Client: The target is a PucR C-terminal helix-turn-helix domain-containing protein from Eubacteriales: MDKNLLHTGISFIENDLNISKTSSYLFLHRNTLIYRLEKIKEILGLDIKTFKDAFIFYISIKSYFISKP

The starting nanobody is: QVQLQESGGGLEQAGDSLRLSCAASGLTSSITAAGWFRQAPGKEREFVAYINFIFDVTYYTNSVKGRFTISRDNAKNTVYLQMNSLKPEDTAVYYCARTSRWGLPAPEGHYDYWGQGTQVTVSS

Co-folded model of the target and the binder:
């Protein structure tokens, strides 16, 4: 998976699932952020605009990179 | 406790290049990303560049995109800002910063550690 996409998802979650705040902080147009969130949903089946899927995404991504040799 | 020290600032002519360095010391194991900010006289400090150590992604403010490059040397705990095609508008005090956040490059309030700043002056 594209590491830019992963970073975007983590940033969105760390900004309280706020589209406007996250797009501003990442220097992205709002539409680019929305596109990346849809790509995450297409690839992983997770709609991280919802708490349950955001939690799964956050834990899974952090666990993977922390455990990586 | 992390200490950051910038170096490499100076006086340059427009069109020249300059490389800034930011060495980190102390308890750096939780640091996941670094950024460069700058503050021109009479202006607010502004975001310049960001590098994330986990995802290896970079972001740049629009006015430096294509001219500045952020990079790191993990073995030396050092982050660099290569500044090419310098313009008088790049004149500022440049600050390096580090964070333990995994995302969020831009807001200065999200950075936990800051250097003291190094002056870059570009004459026309």
């Amino acid at each position: 998976m594209d590491k830019n996409l992963l970073h975007t998802g983590i940033s969105f979650i760390e900004n309280d699932l706020n589209i406007s705040k996250t797009s501003s902080y990442l220097f992205l147009h709002r539409n680019t952020l929305i596109y990346r969130l849809e790509k995450i949903k297409e690839i992983l089946g997770l709609d991280i605009k919802t708490f349950k899927d955001a939690f799964i995404f956050y834990i899974s991504i952090k666990s993977y990179f922390i455990s990586k040799p | 406790q992390v200490q950051l020290q910038e170096s490499g600032g100076g006086l340059e002519q427009a069109g020249d290049s300059l490389r800034l360095s930011c060495a980190a010391s102390g308890l750096t194991s939780s640091i996941t990303a670094a950024g460069w900010f700058r503050q021109a006289p009479g202006k607010e400090r502004e975001f310049v560049a960001y590098i994330n150590f986990i995802f290896d992604v970079t972001y740049y403010t629009n006015s430096v995109k294509g001219r500045f490059t952020i990079s790191r040397d993990n073995a030396k705990n050092t982050v660099y800002l290569q500044m090419n095609s310098l313009k008088p508008e790049d004149t500022a005090v440049y600050y390096c910063a580090r964070t333990s956040r995994w995302g969020l490059p831009a807001p200065e309030g999200h950075y936990d550690y800051w250097g003291q700043g190094t002056q870059v002056t570009v004459s026309s």

Where do they meet?

Consultant: On a mostly helical patch. Numbering sequentially along each chain, the binder's CDR2 covers target His7 and reaches Phe65, CDR3 lies along target Glu14 and Tyr25, and the framework touches target Phe27. All structures and effects on binding are predictions, not measurements.

Client: The first trial is P107I, at a CDR3 proline resting against target Tyr25. Would this make a poorer binder?

Consultant: Yes, a far poorer one is predicted. No reliable pose emerges, so the starting sequence remains the working design. Proline's rigid ring may help shape the loop.

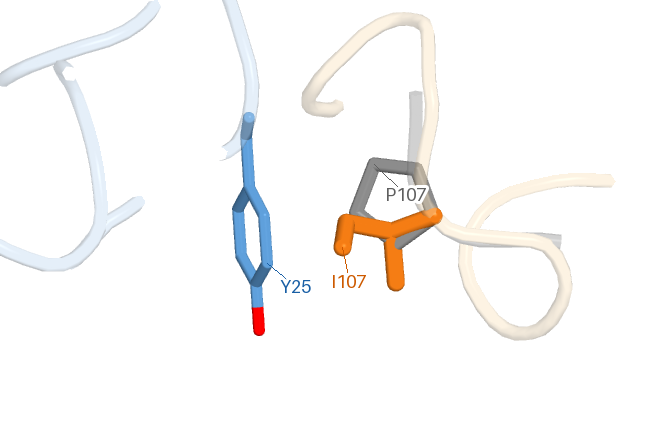
P107I overlaid on the earlier pose beside target Tyr25, with the old side chain gray, the new one orange and target residues blue. In every panel, a dashed line is a polar contact in that particular model; the discussion ignores those that don't recur across predictions.

Client: In CDR2, Tyr59 touches target His7 and Leu26. What would you expect from Y59H?

Consultant: Probably stronger binding, and this becomes the working design. His59 keeps only the Leu26 contact. Binder Arg101 gains a salt bridge, packing and a hydrogen bond with target Glu14, while binder Leu104 and Pro105 lose some packing. The smaller ring may let CDR3 settle differently.

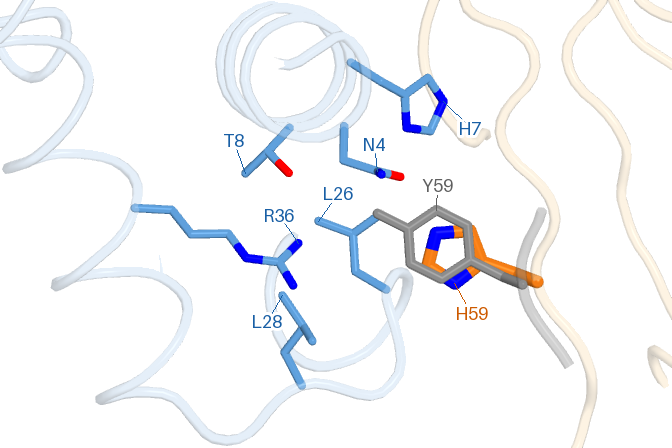
Y59H with target His7, Leu26 and nearby residues.

Client: Binder Val57 sits against target Asn4 and His7. Is binding stronger or weaker with V57D?

Consultant: Much weaker, by prediction, with no dependable pose. Aspartate probably pays a price for shedding water where a nonpolar side chain fits.

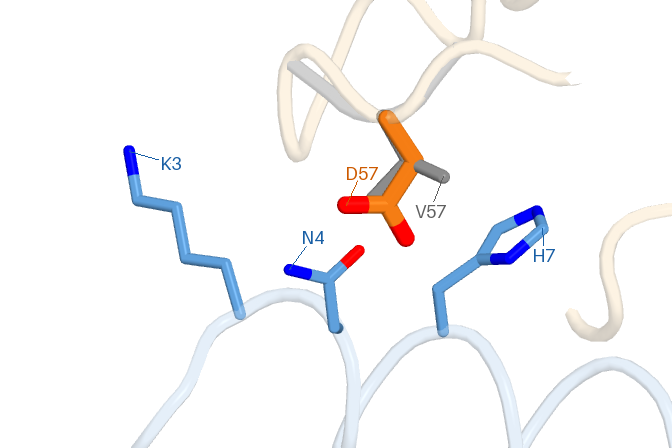
V57D overlaid on the earlier pose near target Lys3, Asn4 and His7.

Client: Phe55 in CDR2 contacts target Leu6, His7, Ile10, Ile61 and Phe65. Does F55E improve binding, or is it a liability?

Consultant: It's a severe predicted liability, and the binder cannot be placed with confidence. This largely hydrophobic patch likely suits an aromatic ring far better than a carboxylate.

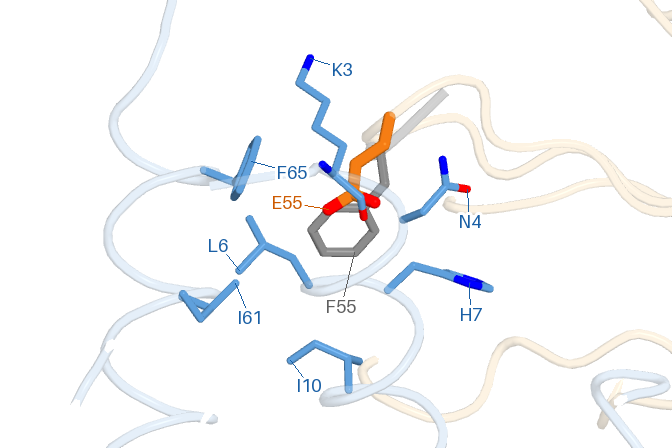
F55E overlaid on the earlier pose among target Leu6, His7, Ile10, Ile61 and Phe65.

Client: Binder Asn52 lies against target His7. What does N52K do to binding?

Consultant: It is predicted to weaken binding greatly, leaving no trustworthy pose. Lysine may be too long for the space beside His7.

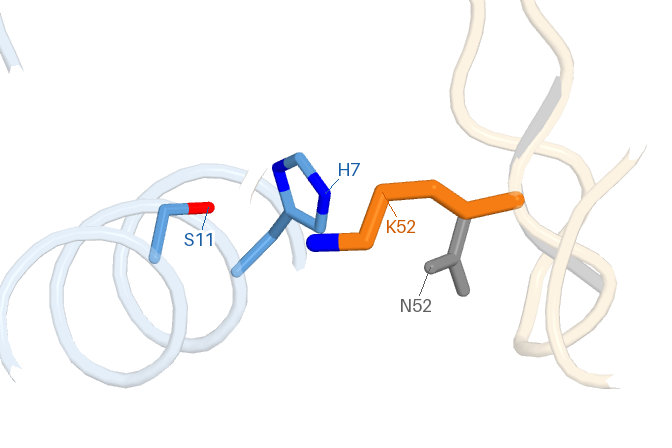
N52K overlaid on the earlier pose near target His7 and Ser11.

Client: Binder Tyr50 touches target His7 and hydrogen-bonds to it. Suppose Y50F were present. Would binding suffer?

Consultant: Yes, badly, according to the prediction, and the pose becomes uncertain. Phenylalanine lacks only the hydroxyl, which suggests that the hydrogen bond matters.

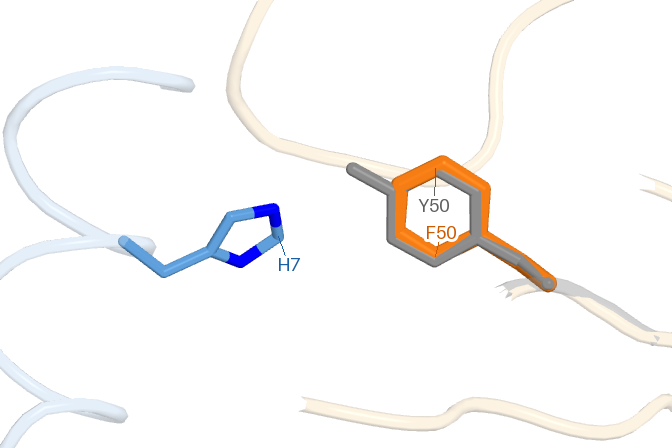
Y50F overlaid on the earlier pose beside target His7.

Client: In CDR3, Gly103 makes a backbone hydrogen bond to target Glu14. What would you expect G103K to do?

Consultant: Probably weaken binding sharply. No convincing complex is predicted. Despite the acidic neighbour, there may be no room for lysine where the backbone approaches so closely.

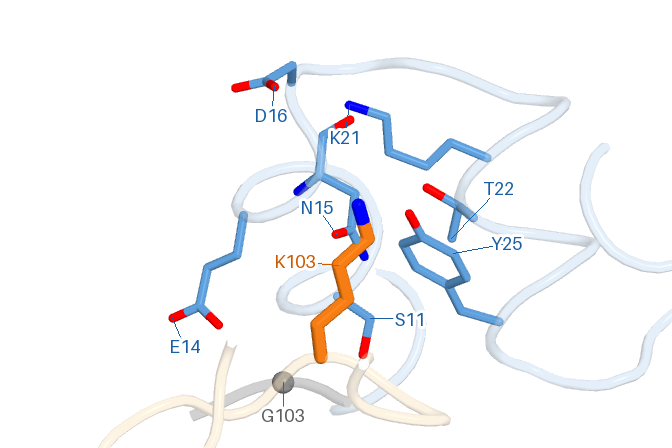
G103K overlaid on the earlier pose near target Ser11, Glu14, Asn15 and Tyr25.

Client: G103I puts a nonpolar side chain at that same contact with target Glu14. Stronger or weaker?

Consultant: Far weaker in the prediction, again without a reliable pose. Charge alone seems not to explain it, which points to bulk or backbone geometry.

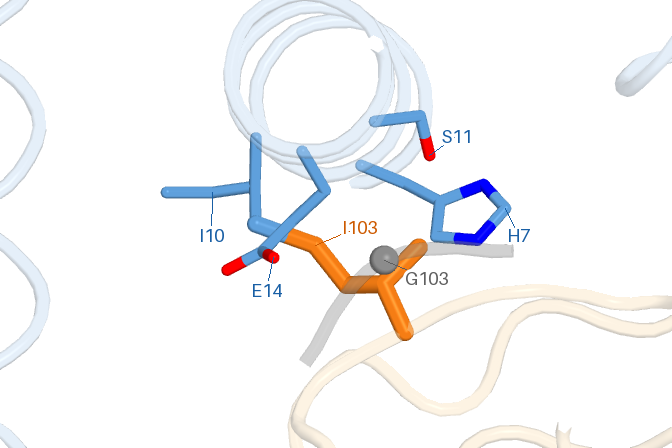
G103I with target His7, Ile10, Ser11 and Glu14.

Client: In the working design, Leu104 touches target Leu26 and makes backbone hydrogen bonds to target His7, Ser11 and Asn15. Is L104A an improvement or a liability?

Consultant: It improves predicted binding and joins Y59H in the working design. Ala104 loses the His7 bond, keeps the other contacts and adds target Tyr25. Binder His59 reaches target Phe27, and binder Arg101 hydrogen-bonds to target Asn15. A smaller side chain may let the loop seat more snugly.

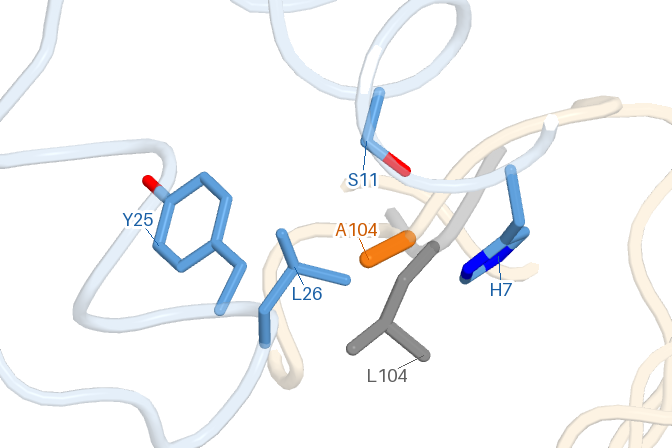
L104A with target His7, Ser11, Tyr25 and Leu26.

Client: Back at binder Gly103, with its backbone bond to target Glu14, what does G103A do?

Consultant: It greatly weakens predicted binding. Ala103 keeps the bond and touches target Ile10 and Ser11, but binder Phe55 loses Ile10 and binder Arg101 loses its bond to the Glu14 backbone. Even a methyl group seems to disturb the fit, consistent with the larger substitutions here.

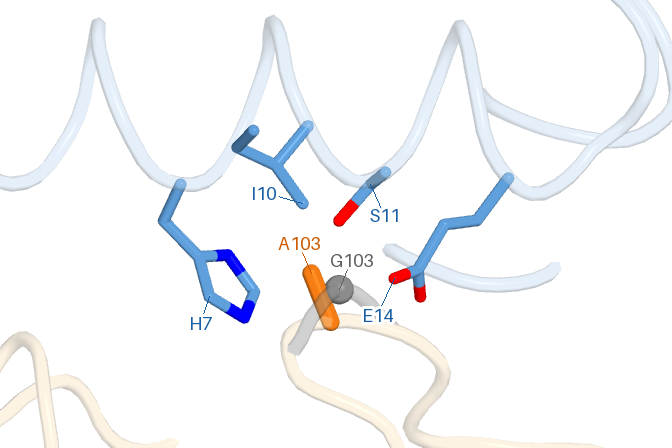
G103A with target His7, Ile10, Ser11 and Glu14.

Client: Trp102 in CDR3 lies against target Lys62, Phe65 and Ile66, with a backbone bond to Glu14. Would W102L make a poorer binder?

Consultant: Yes, a much poorer one is expected. Leu102 gives up Phe65 and the Glu14 bond, and touches target Ile10, which binder Phe55 loses. The broad indole probably covers this surface and positions the backbone as leucine cannot.

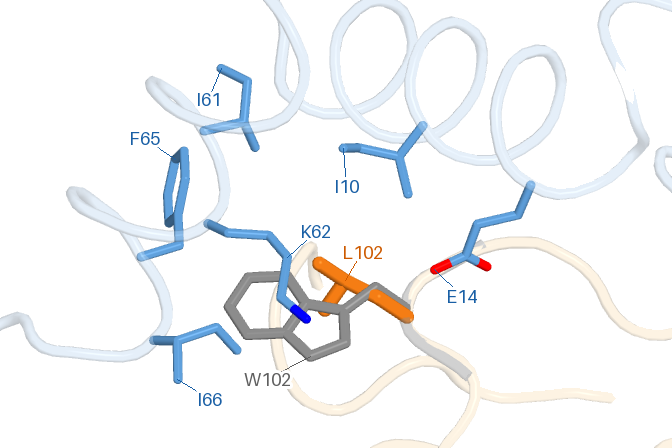
W102L with target Ile10, Glu14, Lys62, Phe65 and Ile66.

Client: N52Q lengthens the binder's amide side chain beside target His7. What effect would you expect?

Consultant: Probably much weaker binding. Gln52 still touches His7, and CDR3 gains some packing, but binder Arg101 and Ala104 lose their hydrogen bonds to target Asn15. As with lysine, extra length may be the trouble.

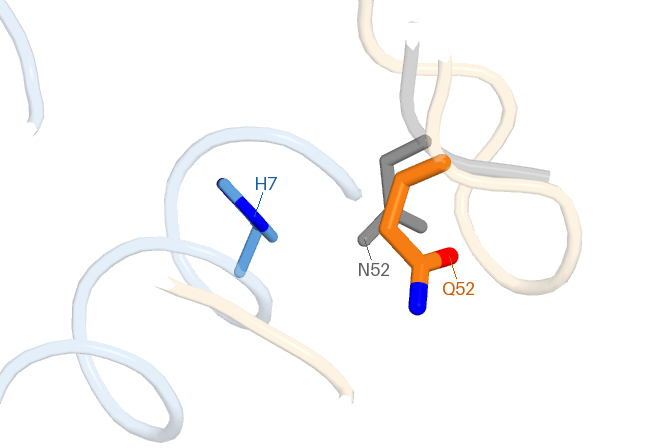
N52Q beside target His7.

Client: P107S puts a small polar residue in place of the binder's proline on target Tyr25. Stronger or weaker?

Consultant: Far weaker, as modelled, with no dependable pose. Serine probably supplies neither proline's backbone restraint nor its nonpolar surface.

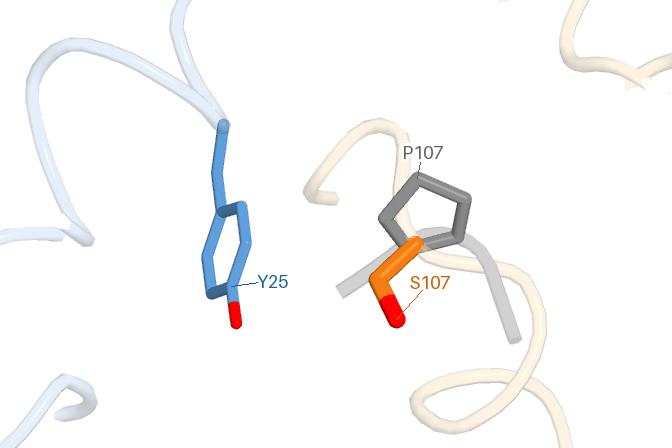
P107S overlaid on the earlier pose beside target Tyr25.

Client: Binder His59 now touches target Leu26 and Phe27. Does the reversion H59Y help, or is it a liability?

Consultant: It's a large predicted liability. Tyr59 regains target His7 in place of Phe27, and CDR3 adds packing, but binder Arg101 and Ala104 lose their bonds to target Asn15. Histidine is favored with either leucine or alanine at binder position 104, perhaps because it lets Arg101 engage more fully.

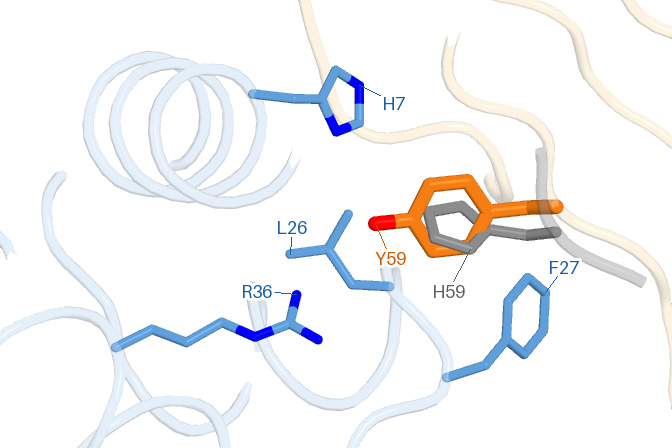
H59Y with target His7, Leu26, Phe27 and Arg36.

Client: Ile54 in CDR2 contacts target Phe65. What does I54P do to binding?

Consultant: Predicted binding falls steeply. Pro54 still touches Phe65, but the salt bridge from binder Asp56 to target Lys3 disappears, as do the CDR3 bonds to target Asn15. Proline may distort CDR2 and shift the whole binder.

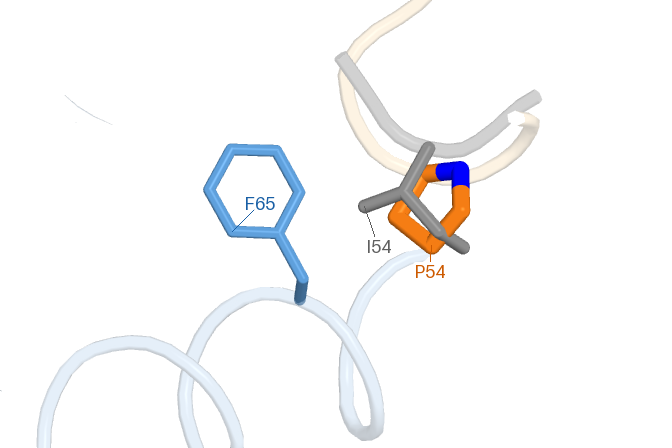
I54P beside target Phe65.

Client: Suppose P107W replaced the binder's proline on target Tyr25 with a large aromatic. Would the binder be poorer?

Consultant: Yes, it is predicted to be poorer, though less drastically than with isoleucine or serine. Trp107 keeps the Tyr25 contact, but the CDR3 bonds to target Asn15 are lost. Aromatic packing may partly offset the loss of proline's shape.

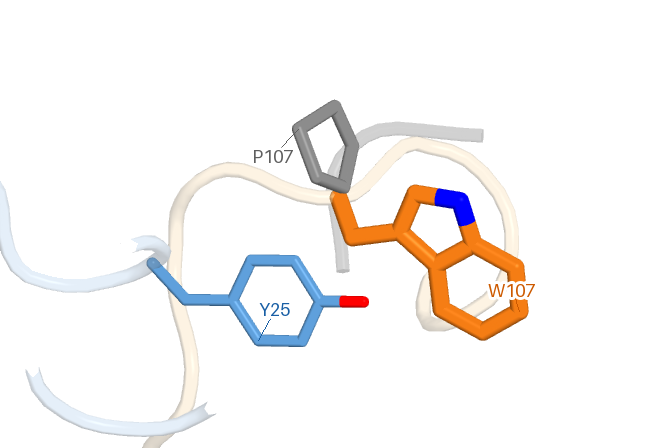
P107W beside target Tyr25.

Client: Binder Ala106 also rests on target Tyr25. What would you expect from A106H?

Consultant: Weaker binding is expected. His106 only grazes Tyr25, with no contact changes elsewhere. The ring probably cannot tuck in where the methyl group does.

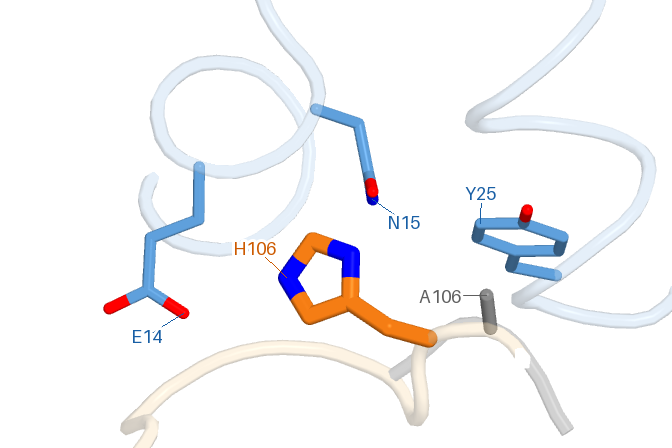
A106H with target Glu14, Asn15 and Tyr25.

Client: Asp56 in CDR2 forms a salt bridge with target Lys3. Is binding stronger or weaker with D56N?

Consultant: Neither; it is predicted to be about equal, and the working design keeps aspartate. Asn56 scarcely reaches Lys3, and binder Arg101 loses its packing against target Glu14. The bridge seems to add little, perhaps because water competes for both charges.

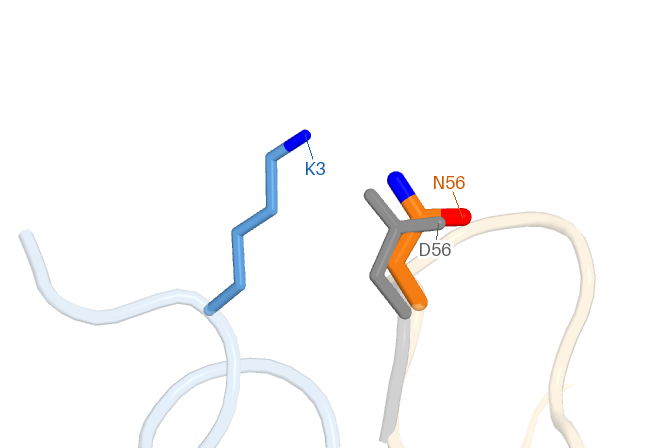
D56N beside target Lys3.

Client: Which design is best overall?

Consultant: Y59H+L104A, which has a confidently modelled interface and is predicted to bind far better than the start: QVQLQESGGGLEQAGDSLRLSCAASGLTSSITAAGWFRQAPGKEREFVAYINFIFDVTHYTNSVKGRFTISRDNAKNTVYLQMNSLKPEDTAVYYCARTSRWGAPAPEGHYDYWGQGTQVTVSS

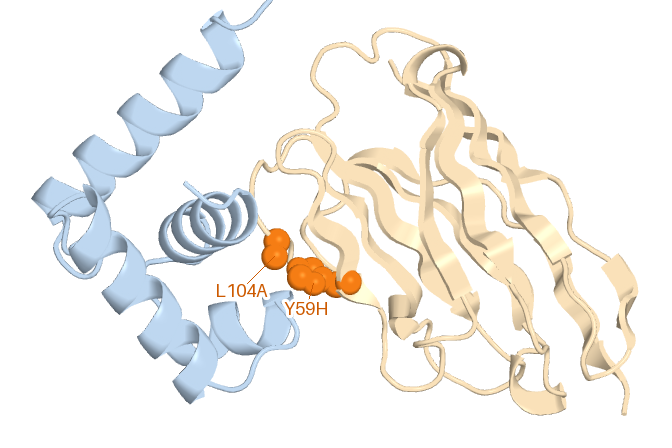
The whole final complex, with the target pale blue, the binder pale orange and the side chains that differ from the start as orange spheres.

Client: What does this target want from a binder?

Consultant: The predictions favor large aromatics, binder Phe55 and Trp102, on the hydrophobic surface around target Phe65. Around target His7, they favor the binder's hydroxyl-bearing Tyr50, short Asn52 and nonpolar Val57, with histidine rather than tyrosine at nearby position 59.

In CDR3 they favor compact residues: glycine at 103, alanine at 104 and 106, and proline at 107. That arrangement supports hydrogen bonds to target Ser11, Glu14 and Asn15 and packing against Tyr25. Several poorer variants gain packing while losing the Asn15 bonds, so added contact alone is a poor guide.

On the binder, they argue against acidic residues at 55 and 57, longer side chains at 52, proline at 54 and any side chain at 103. The charge at 56 appears dispensable.